Client: Which surface of the target does this nanobody cover?

Consultant: It covers a patch where a helix, short stretches of strand and several loops meet on a DUF3168 domain-containing protein from Actinomycetes. Every structure and every effect on binding discussed here is computed, not measured.

Client: The target's sequence is: MITEHVAAVKALLGGVAPTAVYFGQVPNEPSFPYLVLYMDTGIDDETKLCATPDAATFRFQITSVGMSDIAVGIVADKGRTAVLGVRPVVAGWKTNPIRRETSIPVRADKDVTVPPLNLHPMFGVDTYVFESRKD

The starting nanobody's sequence is: QVQLVESGGGMVQPGGSLRLSCAASGFTSDNYSDHWVRRAPGKGPEWVSTINDNGSYISYADSVEGRFTISRDNAKNTLYLQMNSLKPEDTALYYCAKFVLTDSYTEVIYWGQGTQVTVSS

The two are predicted to dock like this:
């Protein structure tokens, strides 16, 4: 159930190529700008507390990273266009359209430096949500 | 060809001021971000300040905030760093750097040779 919904979200982000998309882990020397998908896999704790759960809510975060605020904005728009208002396709489940829940403004990550000039990357964070119920 | 040339460095006493310039050629005024970076003797590069292409985002390193001001004249393709209340620890080779996003969605960085700033009695 969770694995299939995660796979459906990942498939939607395939549409942002050639922009790099990473899933939970970023390589040591990523190609800037890029997107990172973080999928909340803790939804099952609430589902386990229900007697017969056949509905779930999925939250995921897209972090947009660049060396300039404009580059961050461009790849964030690509990520948003790929997911916003789309119903992830999951066999045996009916999904609602993805909506954006929160957006954190672009800012420098002053804890990270990028060679050769040790500049700080910039990033923005968008959180998305959708509901799914068993057919 | 893209070129960045820094100027305006020199020797100054503590508490003094300097204005650095960075002349850009081979670029359009549509660069995505401009930066000042410095390298003190025996140390690696240290970020100083950033300004985006329209000036709506400006950021400074904690060590220079309140003393340094980044600005840009897009008509002249020139980036500036006004440095006030200079301290001996501001002694460094100062570079400007530009990021440009290519059509293949890769950010490319350009930087110059640097201009020396020396703050001593």
């Amino acid at each position: 159930m969770i694995t299939e919904h995660v796979a459906a979200v990942k498939a939607l982000l395939g549409g942002v190529a050639p922009t790099a998309v990473y899933f939970g882990q970023v390589p040591n020397e990523p190609s800037f700008p890029y997107l990172v998908l973080y999928m909340d896999t803790g939804i099952d704790d609430e589902t386990k507390l229900c007697a017969t759960p056949d509905a779930a809510t999925f939250r995921f975060q897209i972090t947009s990273v660049g060396m300039s605020d404009i580059a961050v904005g461009i790849v964030a728009d690509k990520g948003r266009t790929a997911v916003l208002g789309v119903r992830p396709v999951v066999a045996g489940w009916k999904t609602n359209p993805i909506r954006r829940e929160t957006s954190i403004p672009v800012r420098a990550d002053k804890d990270v430096t990028v060679p050769p000039l040790n500049l700080h990357p910039m990033f923005g964070v968008d959180t998305y949500v959708f509901e799914s119920r068993k057919d | 060809q893209v070129q960045l040339v820094e100027s305006g460095g020199g020797m100054v006493q503590p508490g003094g001021s300097l204005r650095l310039s960075c002349a850009a050629s081979g670029f359009t005024s549509d660069n995505y971000s401009d930066h000042w970076v410095r390298r003190a003797p025996g140390k690696g590069p240290e970020w100083v300040s950033t300004i985006n292409d329209n000036g709506s985002y400006i950021s400074y390193a904690d060590s220079v905030e309140g003393r340094f001001t980044i600005s840009r004249d897009n008509a002249k393709n020139t980036l500036y760093l006004q440095m006030n209340s200079l301290k001996p620890e501001d002694t460094a080779l100062y570079y400007c750097a530009k990021f440009v996003l290519t059509d293949s969605y890769t950010e490319v960085i350009y930087w110059g040779q640097g201009t020396q700033v020396t703050v001593s009695s």

How do they fit together?

Consultant: Numbering runs sequentially along each chain, not by an antibody scheme. The binder's CDR loops gather around target residues Gly66 to Ala71, which lead into the helix, while its framework lies against the target loop from Pro116 to His120.

Client: What does Y105G, in CDR3, do?

Consultant: It scores level with the starting design, which remains the running best. Binder Tyr105 rests against Ile74 and Lys78 on the target helix, whereas glycine only grazes the target's Phe32 and Pro33. The ring's contacts apparently contribute little on balance.

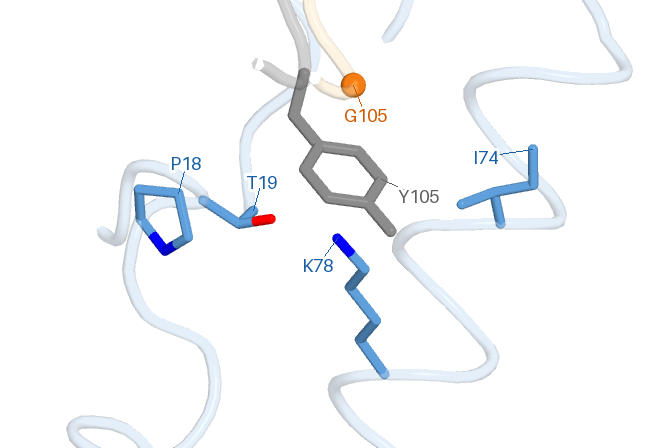
Y105G is shown near target Ile74 and Lys78, with the old side chain in gray, the new one in orange and target residues in blue. Only one of the repeated predictions is pictured each time, with dashes for its possible hydrogen bonds; the text counts only contacts that most of the models share.

Client: How about N52T/S59R, in CDR2?

Consultant: That pair ranks worse and is dropped. Binder Asn52 hydrogen-bonds to target Asp69, and binder Ser59 brushes target Lys110. The variant cannot be placed reliably, so its contacts are unknown. Threonine may miss the hydrogen bond, or arginine may be repelled by the lysine, but this step cannot separate the two.

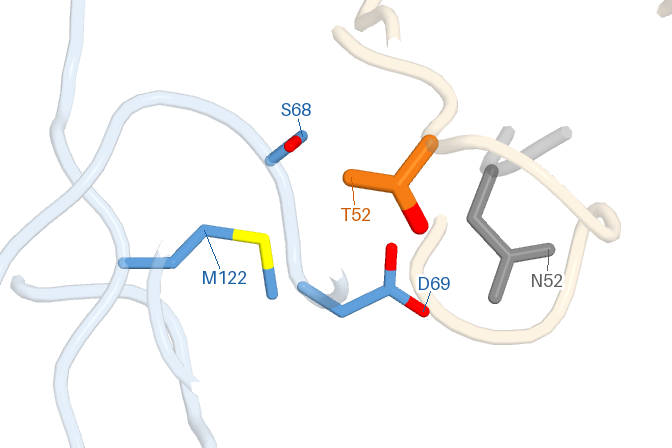
N52T is shown with target Ser68, Asp69 and Met122.

Client: And Y32M/E107I, in CDR1 and CDR3?

Consultant: It is predicted to weaken binding greatly and is not kept. Binder Tyr32 only skims target Ser68, but binder Glu107 is closely engaged. It hydrogen-bonds to the backbone of target Met67 and Ser68 and to the Ser68 side chain, while its own backbone pairs with that of target Phe32. No dependable arrangement emerges for the variant. Isoleucine's side chain cannot form hydrogen bonds, which is the likelier cause, though Y32M may contribute.

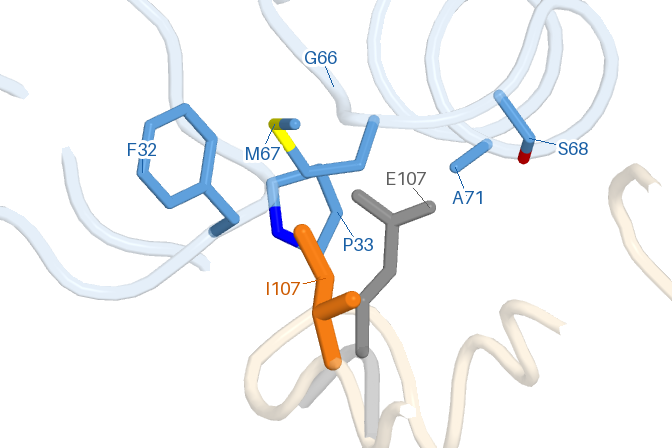
E107I is laid onto the earlier design's pose, beside target Phe32, Met67, Ser68 and Ala71.

Client: What happens with S104D/I109A, both in CDR3?

Consultant: Predicted affinity is about the same, so the starting design stands. Binder position 104 has no lasting target contact as serine or aspartate. Binder Ile109 touches target Leu117, and alanine gives that up. The binder's Val37 also loses target Leu117, and its Trp111 loses target Pro116. The contacts do not explain why these losses cost so little.

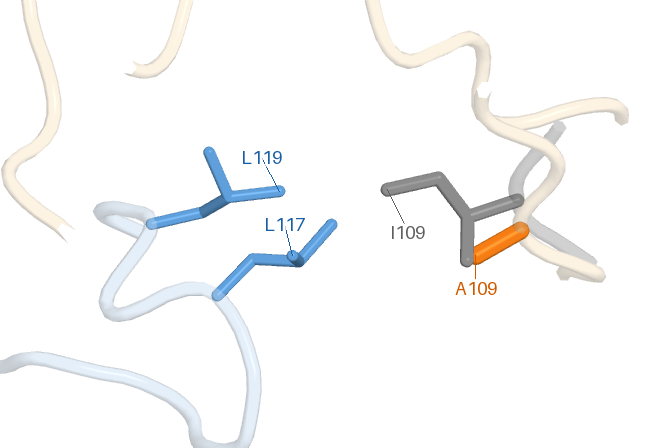
I109A is shown with target Leu117 and Leu119.

Client: Where does D53L/L101V, in CDR2 and CDR3, land?

Consultant: It ranks alongside the running best and is not adopted. Binder Leu53 keeps the aspartate's contact with target Ile70 and adds a backbone hydrogen bond to target Asp69. Binder residue 101 shifts from target Pro33 to Ile70 and Ala71, and binder Tyr57 gains target Arg107 and Ala108. However, binder Glu107 loses its backbone pairing with target Phe32, and binder Trp111 leaves target Pro116. The gains and losses may cancel.

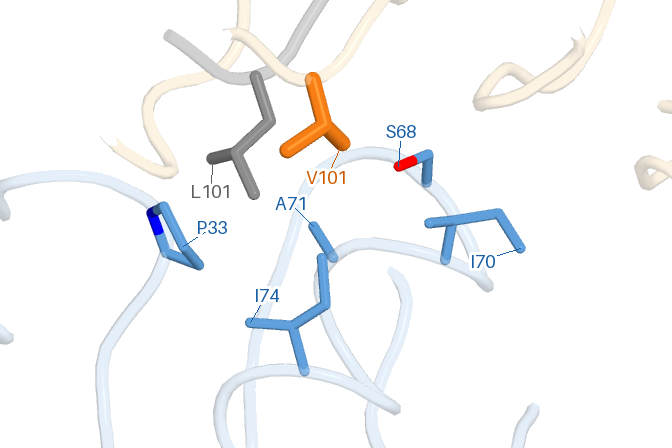
L101V is shown with target Pro33, Ile70 and Ala71.

Client: What about N31Y/I109L, in CDR1 and CDR3?

Consultant: It comes out far ahead in the prediction and becomes the running best. Binder Asn31 has no steady partner, whereas tyrosine lies against target Ile70. Binder Leu109 reaches target Pro116 as well as the Leu117 that isoleucine touches. Elsewhere, binder Tyr57 gains target Ala108, while the binder's Val37 and Trp47 lose target Leu119. Each mutation plausibly covers more hydrophobic surface, one with a broad ring and the other with different branching, but neither can be credited alone.

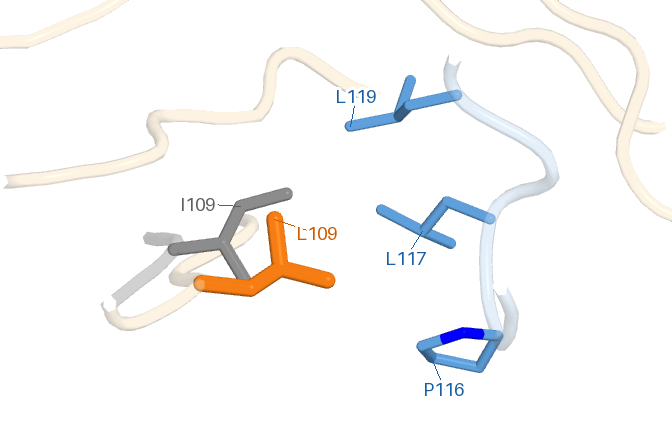
I109L is shown with target Pro116, Leu117 and Leu119.

Client: With those two carried forward, what does Y57F do in CDR2?

Consultant: The prediction hardly moves, and tyrosine stays. Either ring sits against target Ala108 and Met122, which suggests that the hydroxyl is dispensable there.

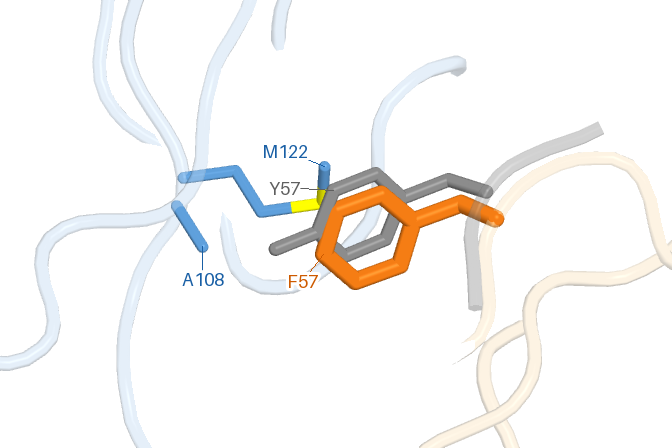
Y57F is shown with target Ala108 and Met122.

Client: How does F99R, in CDR3, fare?

Consultant: It scores far below the running best and is discarded. Binder Phe99 touches both Met67 and Leu119 of the target, and arginine keeps only Met67. Binder Ser33 also loses a hydrogen bond to the target's Met67 backbone, and binder Tyr57 loses target Ala108. A charged group is probably costly to bury between these hydrophobic side chains, where a flat ring fits naturally.

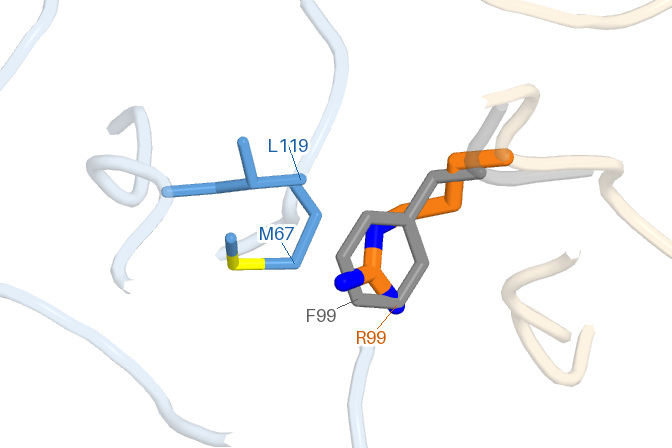
F99R is shown with target Met67 and Leu119.

Client: And L109P, further along that loop?

Consultant: Predicted affinity is lower, so leucine stays. Binder Leu109 leans on target Pro116 and Leu117, and proline holds neither. Binder Trp111 loses target Pro116 too, although the binder's Val37 and Trp47 regain target Leu119. Alanine also lacks contacts here, yet its paired step ties with the isoleucine design. The cost may therefore reflect an advantage particular to leucine, or proline's constraint on the backbone.

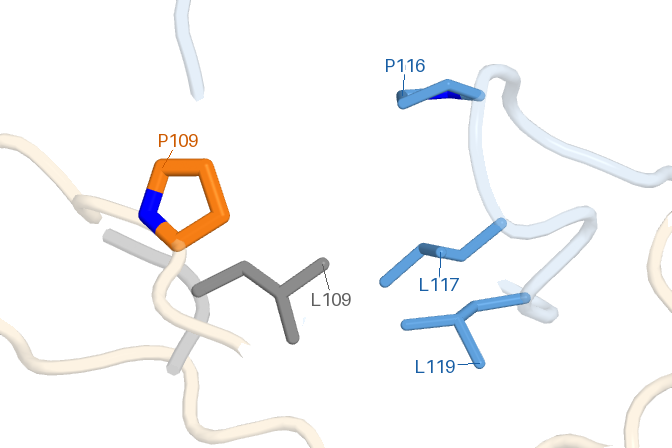
L109P is shown with target Pro116, Leu117 and Leu119.

Client: What does F99Y give?

Consultant: It is predicted to strengthen binding and is carried forward in the new running best. Binder Tyr99 contacts target Met67 and Leu119 just as phenylalanine does. Binder Trp47 recovers target Leu119, while binder Tyr57 loses target Ala108. Taken with the arginine result, this suggests that the site suits an aromatic ring. The hydroxyl shows no hydrogen bond to the target, so the contacts do not clearly account for the gain.

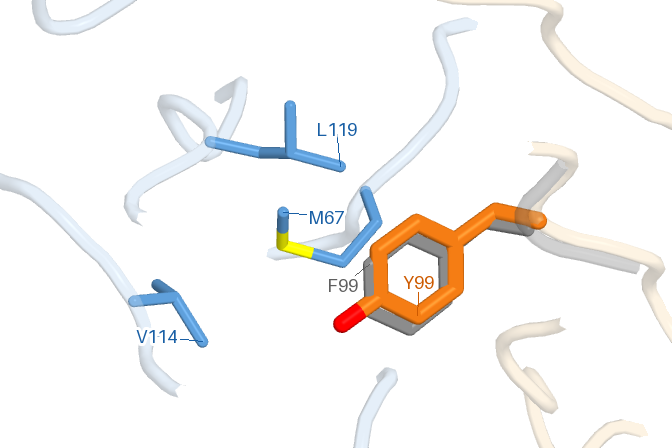
F99Y is shown with target Met67, Val114 and Leu119.

Client: How does S33G/H35L, in CDR1, compare?

Consultant: It ranks far worse and is set aside. Binder Ser33 hydrogen-bonds to the backbone of target Met67 and touches target Ser68, while binder His35 meets target Leu119. The variant's position on the target is too uncertain to read. Glycine removes the hydroxyl and may loosen the loop, and leucine may fit poorly in place of a flat histidine. Either or both could be responsible.

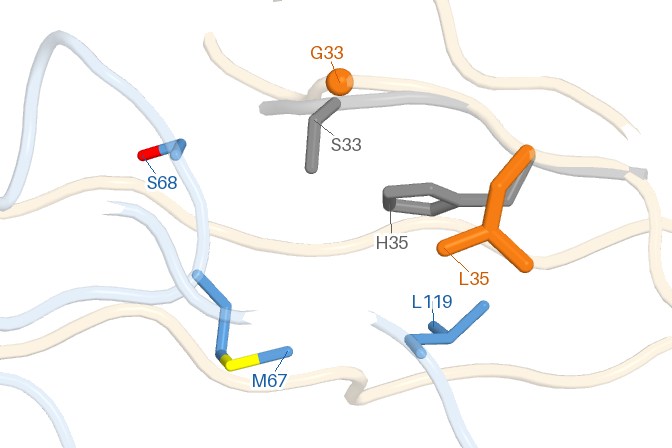
S33G/H35L is laid onto the earlier design's pose, beside target Met67, Ser68 and Leu119.

Client: What is the effect of T106K, in CDR3?

Consultant: It comes out about even in the prediction, leaving the running best as it is. Threonine and lysine both make only glancing contact with target Ser31, Phe32 and Pro33, so the added charge can probably stay in water.

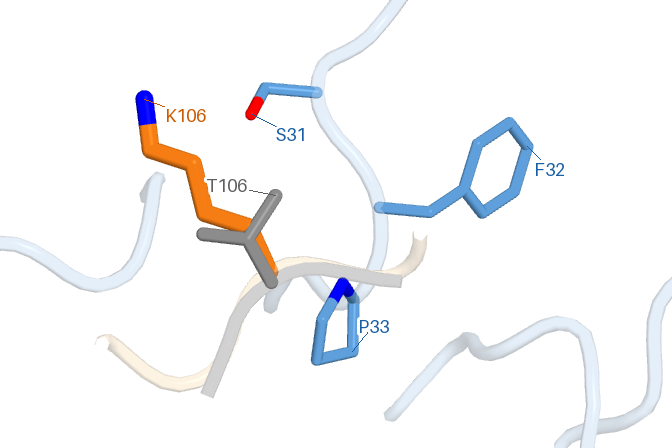
T106K is shown with target Ser31, Phe32 and Pro33.

Client: And D103E, in the same loop?

Consultant: Predicted affinity is essentially unchanged, and aspartate is retained. Neither residue makes sustained contact with the target, so a longer side chain with the same charge presumably has little to act on.

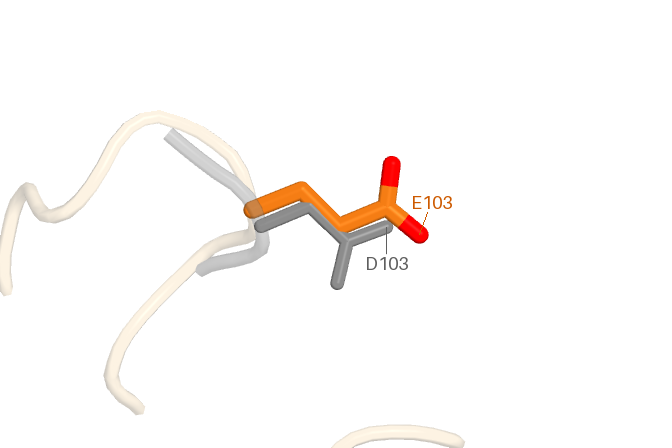
D103E is shown with no target residue close enough to be drawn.

Client: How does D53N/S59T, in CDR2, rank?

Consultant: It ranks about the same and is not taken up. Binder Asp53 sits near the like charge of target Asp69, and asparagine removes that pairing while still touching target Ile70. Binder Thr59 gives up serine's faint contact with target Lys110, and binder Tyr57 gains a hydrogen bond to the backbone of target Ala108. Relieving the repulsion might be expected to help, but this pair shows no net benefit.

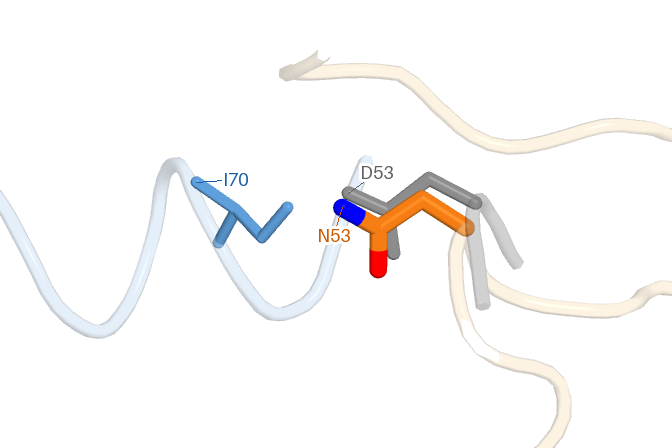
D53N is shown with target Ile70.

Client: What about E107K, in CDR3?

Consultant: It falls far behind in the prediction, so glutamate stays. Binder Glu107 nestles among target Phe32, Gly66, Met67 and Ala71, with its hydrogen bonds to target Met67 and Ser68. The lysine variant yields no trustworthy placement. A carboxylate can accept hydrogen bonds from backbone amides and a serine hydroxyl at the start of a helix, which the side chains of lysine and isoleucine cannot. That would fit both results at this position, and here the mutation stands alone.

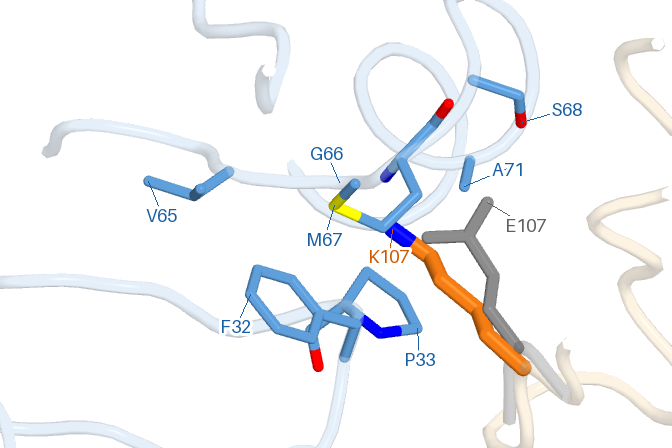
E107K is laid onto the earlier design's pose, beside target Phe32, Gly66, Met67, Ser68 and Ala71.

Client: Which design is best overall?

Consultant: The one carrying N31Y/F99Y/I109L. It scores far above the start, and its interface is predicted with confidence. Its sequence is: QVQLVESGGGMVQPGGSLRLSCAASGFTSDYYSDHWVRRAPGKGPEWVSTINDNGSYISYADSVEGRFTISRDNAKNTLYLQMNSLKPEDTALYYCAKYVLTDSYTEVLYWGQGTQVTVSS

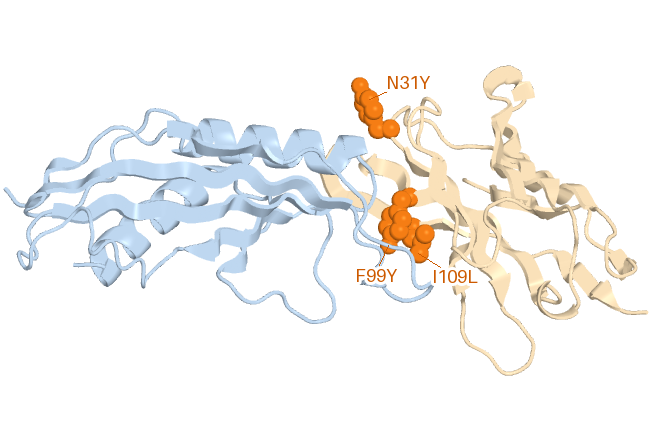
The whole final complex is shown with the target in pale blue, the binder in pale orange and the side chains of N31Y/F99Y/I109L as orange spheres.

Client: So what does this target want from a binder?

Consultant: The predictions favor a polar anchor flanked by hydrophobic contacts. The anchor is binder Glu107, hydrogen-bonded to target Met67 and Ser68. The binder's Ser33, His35 and Asn52 also look worth keeping, though that evidence comes from paired mutations.

For the hydrophobic part, they favor an aromatic ring at binder position 99, preferably tyrosine, against target Met67 and Leu119. They also favor the combination of binder Tyr31 on target Ile70 and binder Leu109 on target Pro116 and Leu117. The framework's Val37, Pro45, Trp47 and Trp111 line that same target loop, although no step mutates them.

They disfavor lysine, and probably isoleucine, at binder position 107, as well as arginine at 99, proline at 109, and the pairs S33G/H35L and N52T/S59R. Binder positions 53, 57, 101 and 103 to 106 accept the mutations tried with little predicted effect, so they appear to offer the most freedom.